# Side-chain swaps in a nanobody against a Prevotella metal-dependent phosphohydrolase

Target sequence: MINLNELREKATQIAIKVHKGQVDKGGHDYIYHPLRVEAKSNSFEEKIVALLHDTVEDGGIAAEYLLMLGFPQNIVNTVLAVSRREEEDYFDFIQRCKENPIGRVVKICDLEDNMDITRLNELTEKDIN

Starting nanobody sequence: QVQLVESGGGLVQPGGSLRLSCAASGFTLEDSYMTWVRQAPGKGPEWIADILLGVPVYRDDSTKGRFTISRDNAKNTLYLQMTSLKPEDTALYYCTARPGIFNPEEELRKYRGPGTQVTVSS

The target is a metal-dependent phosphohydrolase from Prevotella, possibly a single domain of it. The site is largely helical: target residues Ile14, Val18, Tyr65, Met68 and Leu69 offer hydrophobic surface, alongside the charges of Glu6, Lys10 and Lys17. The nanobody engages it with all three binding loops, CDR1 to CDR3.

All structures and outcomes here are computed predictions, untested by experiment. Each trial modifies the best design so far, called the baseline. Numbering is sequential along each chain, and residues belong to the nanobody unless assigned to the target.

## Trial 1: Val55Leu and Phe102Arg

Val55 in CDR2 rests against target Glu9, Lys10 and Gln13, while Phe102 in CDR3 covers target Ile14, Lys17 and Val18. Under this variant, interaction is predicted to be strongly disfavoured. No reliable binding pose emerges. Arginine may suffer on a hydrophobic patch beside a lysine, though either swap could be responsible.

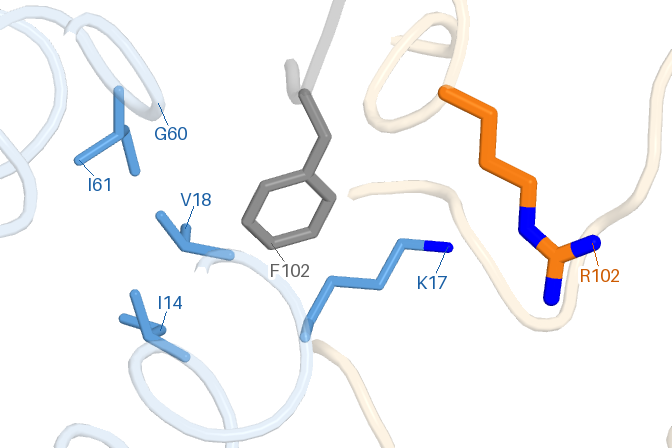
Phe102Arg overlaid on the earlier pose near target Ile14, Lys17 and Val18, with the old side chain gray, the new one orange and target residues blue. Throughout, dashed lines are the polar contacts of just the one model drawn; only those that persist from model to model count as bonds in the text.

## Trial 2: Val55Tyr and Arg98Met

Val55 meets target Glu9, Lys10 and Gln13, and Arg98 in CDR3 lies against target Met68. Set against the variant, the baseline has a large advantage in predicted binding. The variant's placement is uncertain. Tyrosine may be too bulky for valine's spot, but its effect is not isolated.

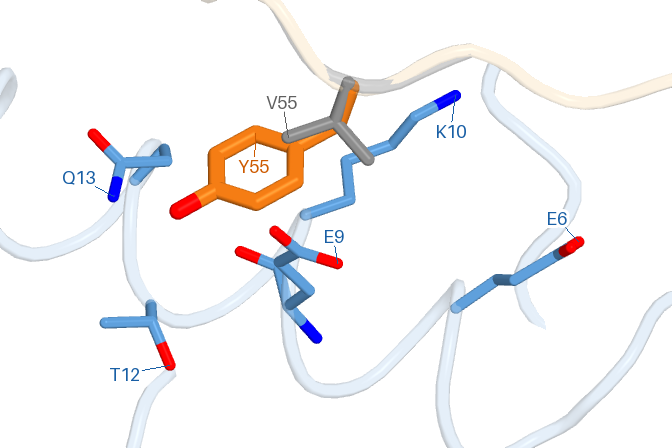
Val55Tyr overlaid on the earlier pose, near target Glu9, Lys10 and Gln13.

## Trial 3: Val57Glu

Val57 in CDR2 only grazes target Ile2 and Lys10. For Val57Glu, the computed verdict is strongly unfavourable. No dependable complex results, despite the nearby lysine. A plausible cause is the cost of stripping water from a carboxylate in partly hydrophobic surroundings.

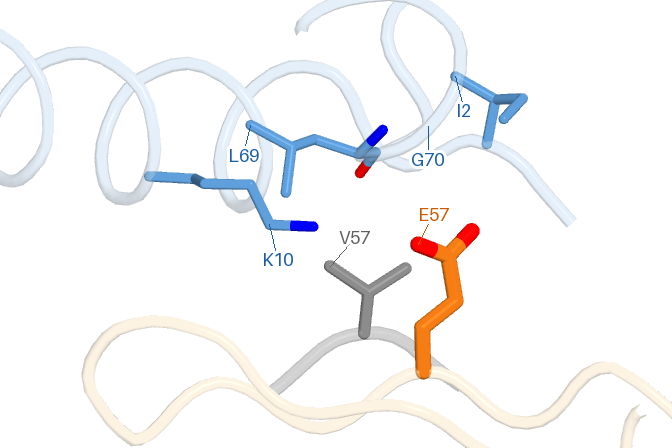
Val57Glu with target Ile2, Lys10, Leu69 and Gly70.

## Trial 4: Val57Met and Leu108Phe

Val57 lightly touches target Ile2 and Lys10, and Leu108 in CDR3 leans on target Tyr65 and Met68. With these swaps, interaction is expected to be much weaker. The pose is unresolved. Both replacements are hydrophobic but larger, suggesting crowding at one or both positions.

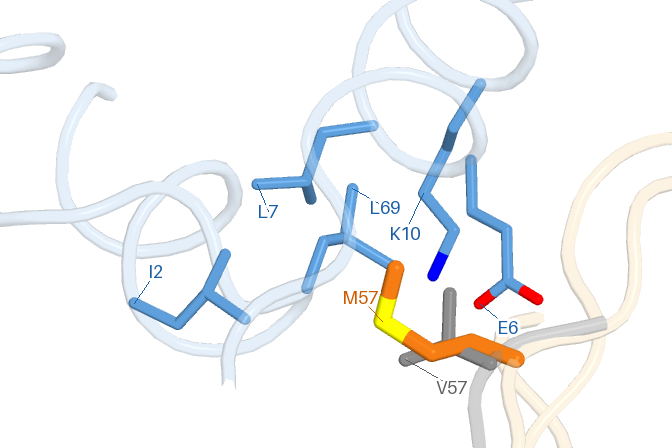
Val57Met among target Ile2, Glu6, Leu7 and Lys10.

## Trial 5: Pro56Arg and Leu108Asn

Pro56 in CDR2 brushes target Glu6, while Leu108 contacts target Tyr65 and Met68. Variant and baseline roughly tie in predicted binding, so the starting design remains the baseline. Arg56 gains no salt bridge with target Glu6, and Asn108 keeps only the contact with target Tyr65. Both positions seem to tolerate some change, although opposing effects could cancel.

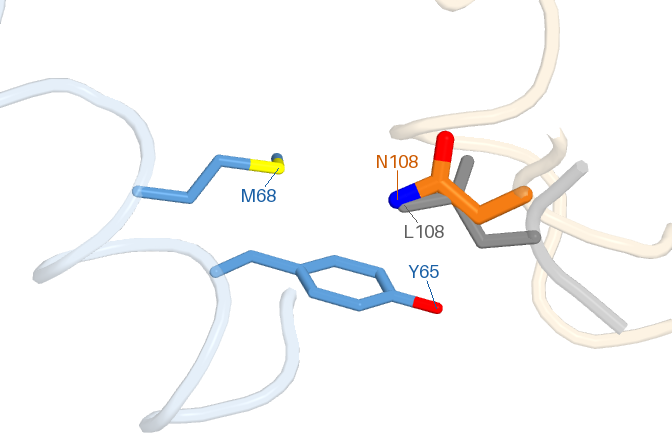
Leu108Asn beside target Tyr65 and Met68.

## Trial 6: Tyr33Met and Leu52Glu

Tyr33 in CDR1 lies on target Met68 and Leu69, hydrogen-bonding to the former's backbone. Leu52 in CDR2 touches target Ile14 and Leu69. The modelled verdict on this pair is strongly unfavourable, with no convincing pose. Burying a charge between hydrophobic residues is probably costly, and losing the tyrosine may contribute.

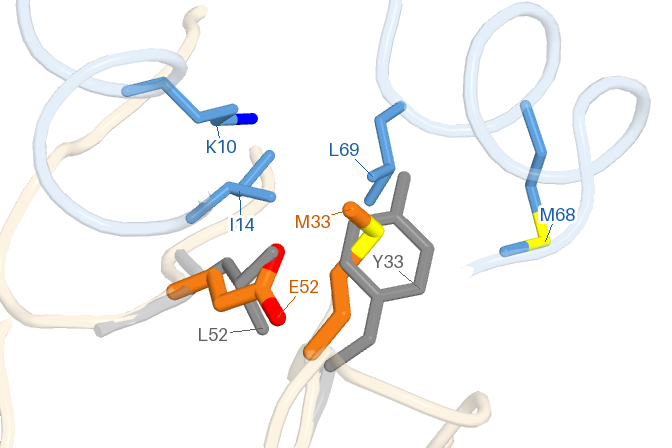
Leu52Glu and Tyr33Met overlaid on the earlier pose, with target Lys10, Ile14, Met68 and Leu69.

## Trial 7: Arg98Leu

Arg98 contacts target Met68 and forms no salt bridge with the target. Under Arg98Leu, interaction is predicted to be favoured, and the swap joins the baseline.

Leu98 keeps the contact, probably suiting methionine better because it brings no charge to desolvate. Other contacts shift too. Tyr33 leaves target Met68 and hydrogen-bonds to the backbone of target Leu69, Arg59 trades its backbone bond with target Leu69 for one with target Gly70, and Val57 reaches target Leu7.

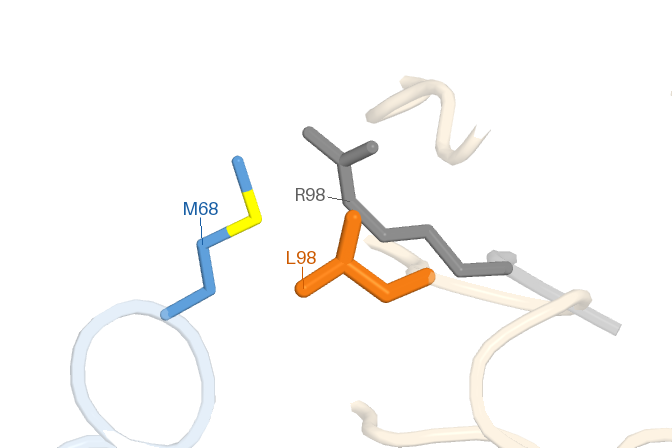
Arg98Leu beside target Met68.

## Trial 8: Asp50Arg and Phe102Leu

Asp50 in CDR2 forms a salt bridge with target Lys10, and Phe102 now lies against target Lys17 and Ile61. In predicted binding, the advantage goes to the baseline by a wide margin. The variant cannot be placed reliably. Arginine probably turns attraction into repulsion, while leucine may cover less surface than the ring.

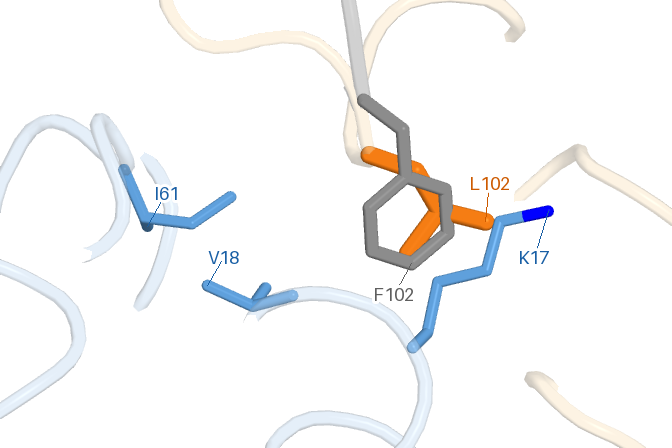
Phe102Leu overlaid on the earlier pose, near target Lys17, Val18 and Ile61.

## Trial 9: Val57Tyr

Val57 now nestles against target Glu6, Leu7 and Lys10. Looking at Val57Tyr, the computed verdict is strongly unfavourable. No clear pose is found. Together with the glutamate and methionine variants, this suggests a space suited to a small hydrophobic side chain.

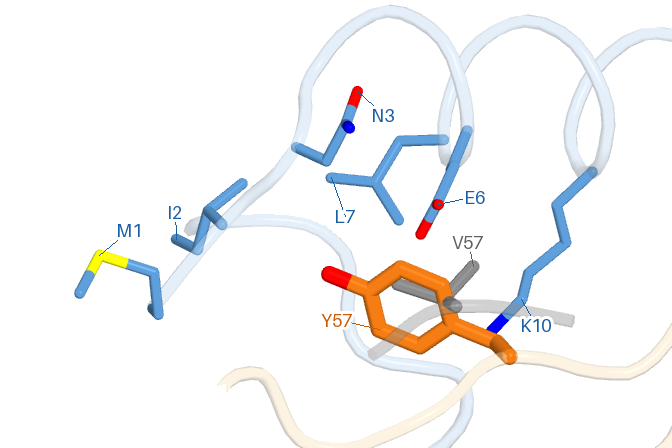
Val57Tyr among target Ile2, Glu6, Leu7 and Lys10.

## Trial 10: Asp50Tyr

Asp50, the partner of target Lys10, changes alone here. Under Asp50Tyr, interaction is predicted to be heavily disfavoured, and the binding geometry is uncertain. Both replacements tried at this position remove the negative charge and add bulk, so the salt bridge probably matters, though crowding could also explain the losses.

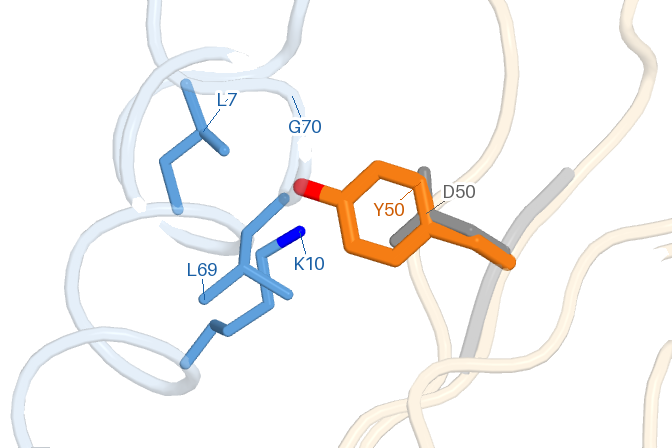
Asp50Tyr overlaid on the earlier pose, near target Leu7, Lys10 and Leu69.

## Trial 11: Pro56Gly and Leu108Ile

Pro56 skims target Glu6, and Leu108 sits against target Tyr65 and Met68. Against the baseline, the variant has the advantage in predicted binding, and both swaps are carried forward. Gly56 remains marginal to the interface, and Ile108 touches only target Tyr65. The contacts do not explain the gain; glycine might let CDR2 settle more comfortably.

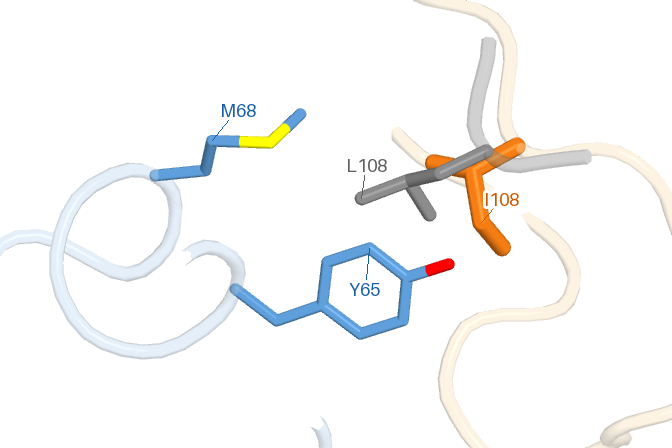
Leu108Ile beside target Tyr65 and Met68.

## Trial 12: Ile101Asn and Ile108Val

In CDR3, Ile101 rests on target Leu69 and Ile108 on target Tyr65. The modelled verdict on these swaps is strongly unfavourable. No trustworthy pose remains. One side chain becomes polar and the other shorter, so either could erode hydrophobic contact.

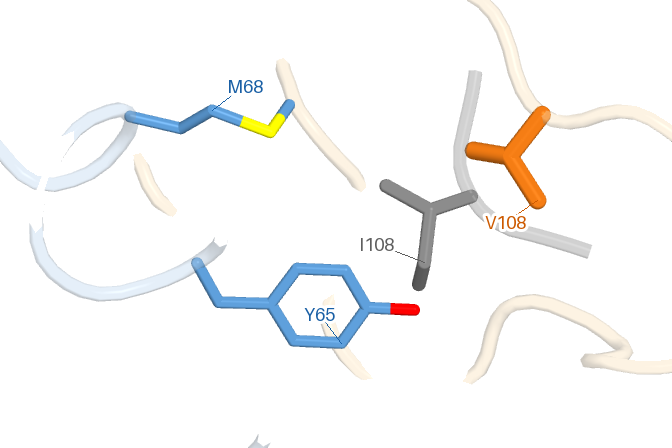
Ile108Val overlaid on the earlier pose, beside target Tyr65 and Met68.

## Trial 13: Gly56Glu and Ile108Phe

Gly56 just reaches target Glu6, while Ile108 contacts target Tyr65. Under this variant, interaction is expected to be sharply disfavoured, and the complex is poorly defined. The two glutamates may repel, or the ring may fit badly. Phe108 also features in trial 4, but there too it has a companion swap.

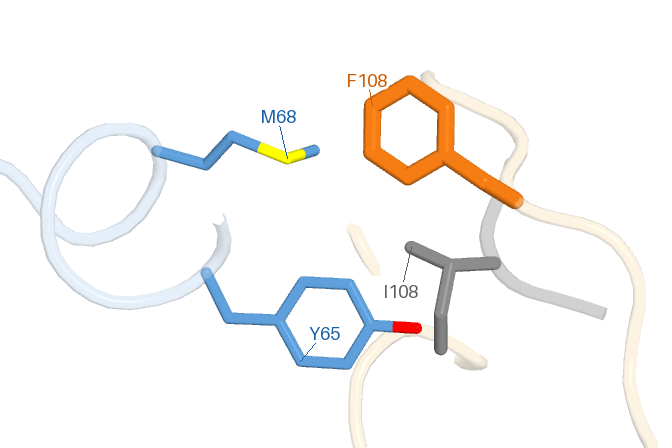
Ile108Phe overlaid on the earlier pose, beside target Tyr65 and Met68.

## Trial 14: Val55His and Ile101Tyr

Val55 lies along target Glu9, Lys10 and Gln13, and Ile101 meets target Leu69. Compared with the variant, the baseline is far ahead in predicted binding. The variant's contacts cannot be assigned reliably. Both swaps replace branched aliphatic groups with larger, more polar rings, which may fit the helices poorly.

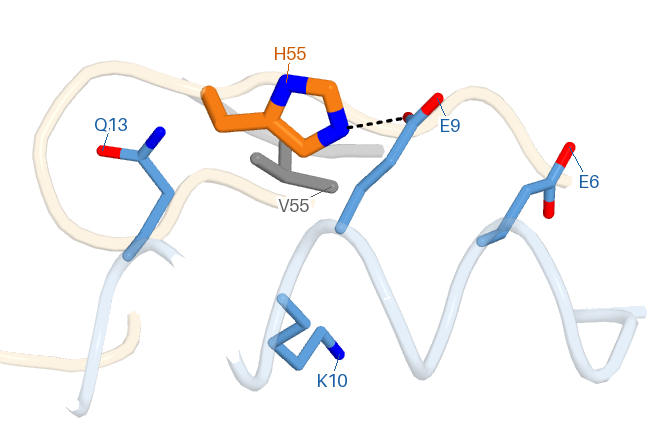
Val55His with target Glu6, Glu9, Lys10 and Gln13.

## Trial 15: Arg59Ser and Pro104Gly

Arg59 in CDR2 touches target Ile2 and Gly70, hydrogen-bonding to the latter's backbone, and sits near the like charge of target Lys10. Pro104 in CDR3 makes no lasting target contact. For this pair, the computed verdict is favourable, and both swaps enter the baseline.

Ser59 only brushes target Met1 and Ile2, but the framework gains contacts: Trp47 with target Ile2, Asp60 with target Met1, and Lys64 with target Glu6. Tyr33 and Asp61 lose their hydrogen bonds to the backbones of target Leu69 and Met1, respectively. Removing arginine may relieve repulsion and let the framework approach, although added flexibility at Gly104 could contribute.

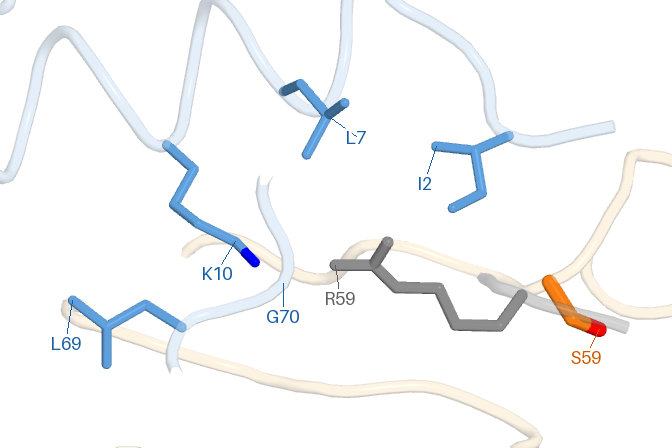
Arg59Ser with target Ile2, Lys10 and Gly70.

## The resulting design

The best design carries Pro56Gly, Arg59Ser, Arg98Leu, Pro104Gly and Leu108Ile. It ranks far above the start in predicted binding, and its interface is modelled with confidence.

Final sequence: QVQLVESGGGLVQPGGSLRLSCAASGFTLEDSYMTWVRQAPGKGPEWIADILLGVGVYSDDSTKGRFTISRDNAKNTLYLQMTSLKPEDTALYYCTALPGIFNGEEEIRKYRGPGTQVTVSS

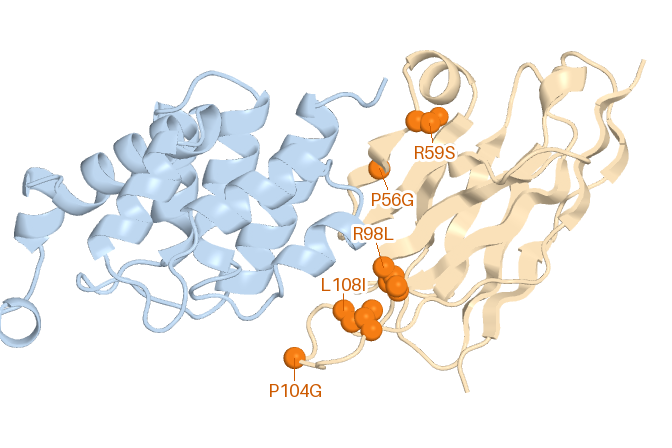
The whole final complex, with the target pale blue, the nanobody pale orange and side chains that differ from the start as orange spheres.

## What this target wants from a binder

The predictions favour hydrophobic contact supported by complementary charges. Asp31, Asp50 and Lys64 pair with target Lys17, Lys10 and Glu6, respectively. Leu52 and Leu53 cover target Ile14, and Phe102 lies on target Lys17 and Val18. On the other helical stretch, Tyr33 and Ile101 meet target Leu69, Leu98 meets target Met68, and Ile108 meets target Tyr65.

Single swaps give the clearest preferences: aspartate at 50, compact valine at 57, and leucine over arginine at 98. Paired swaps suggest, less firmly, valine at 55, aliphatic side chains at 52, 101 and 108, phenylalanine at 102, and small residues at 56, 59 and 104.

The predictions argue against extra bulk at 50, 55 and 57, rings at 101 and 108, charges on hydrophobic patches, and positive side chains beside the target's lysines.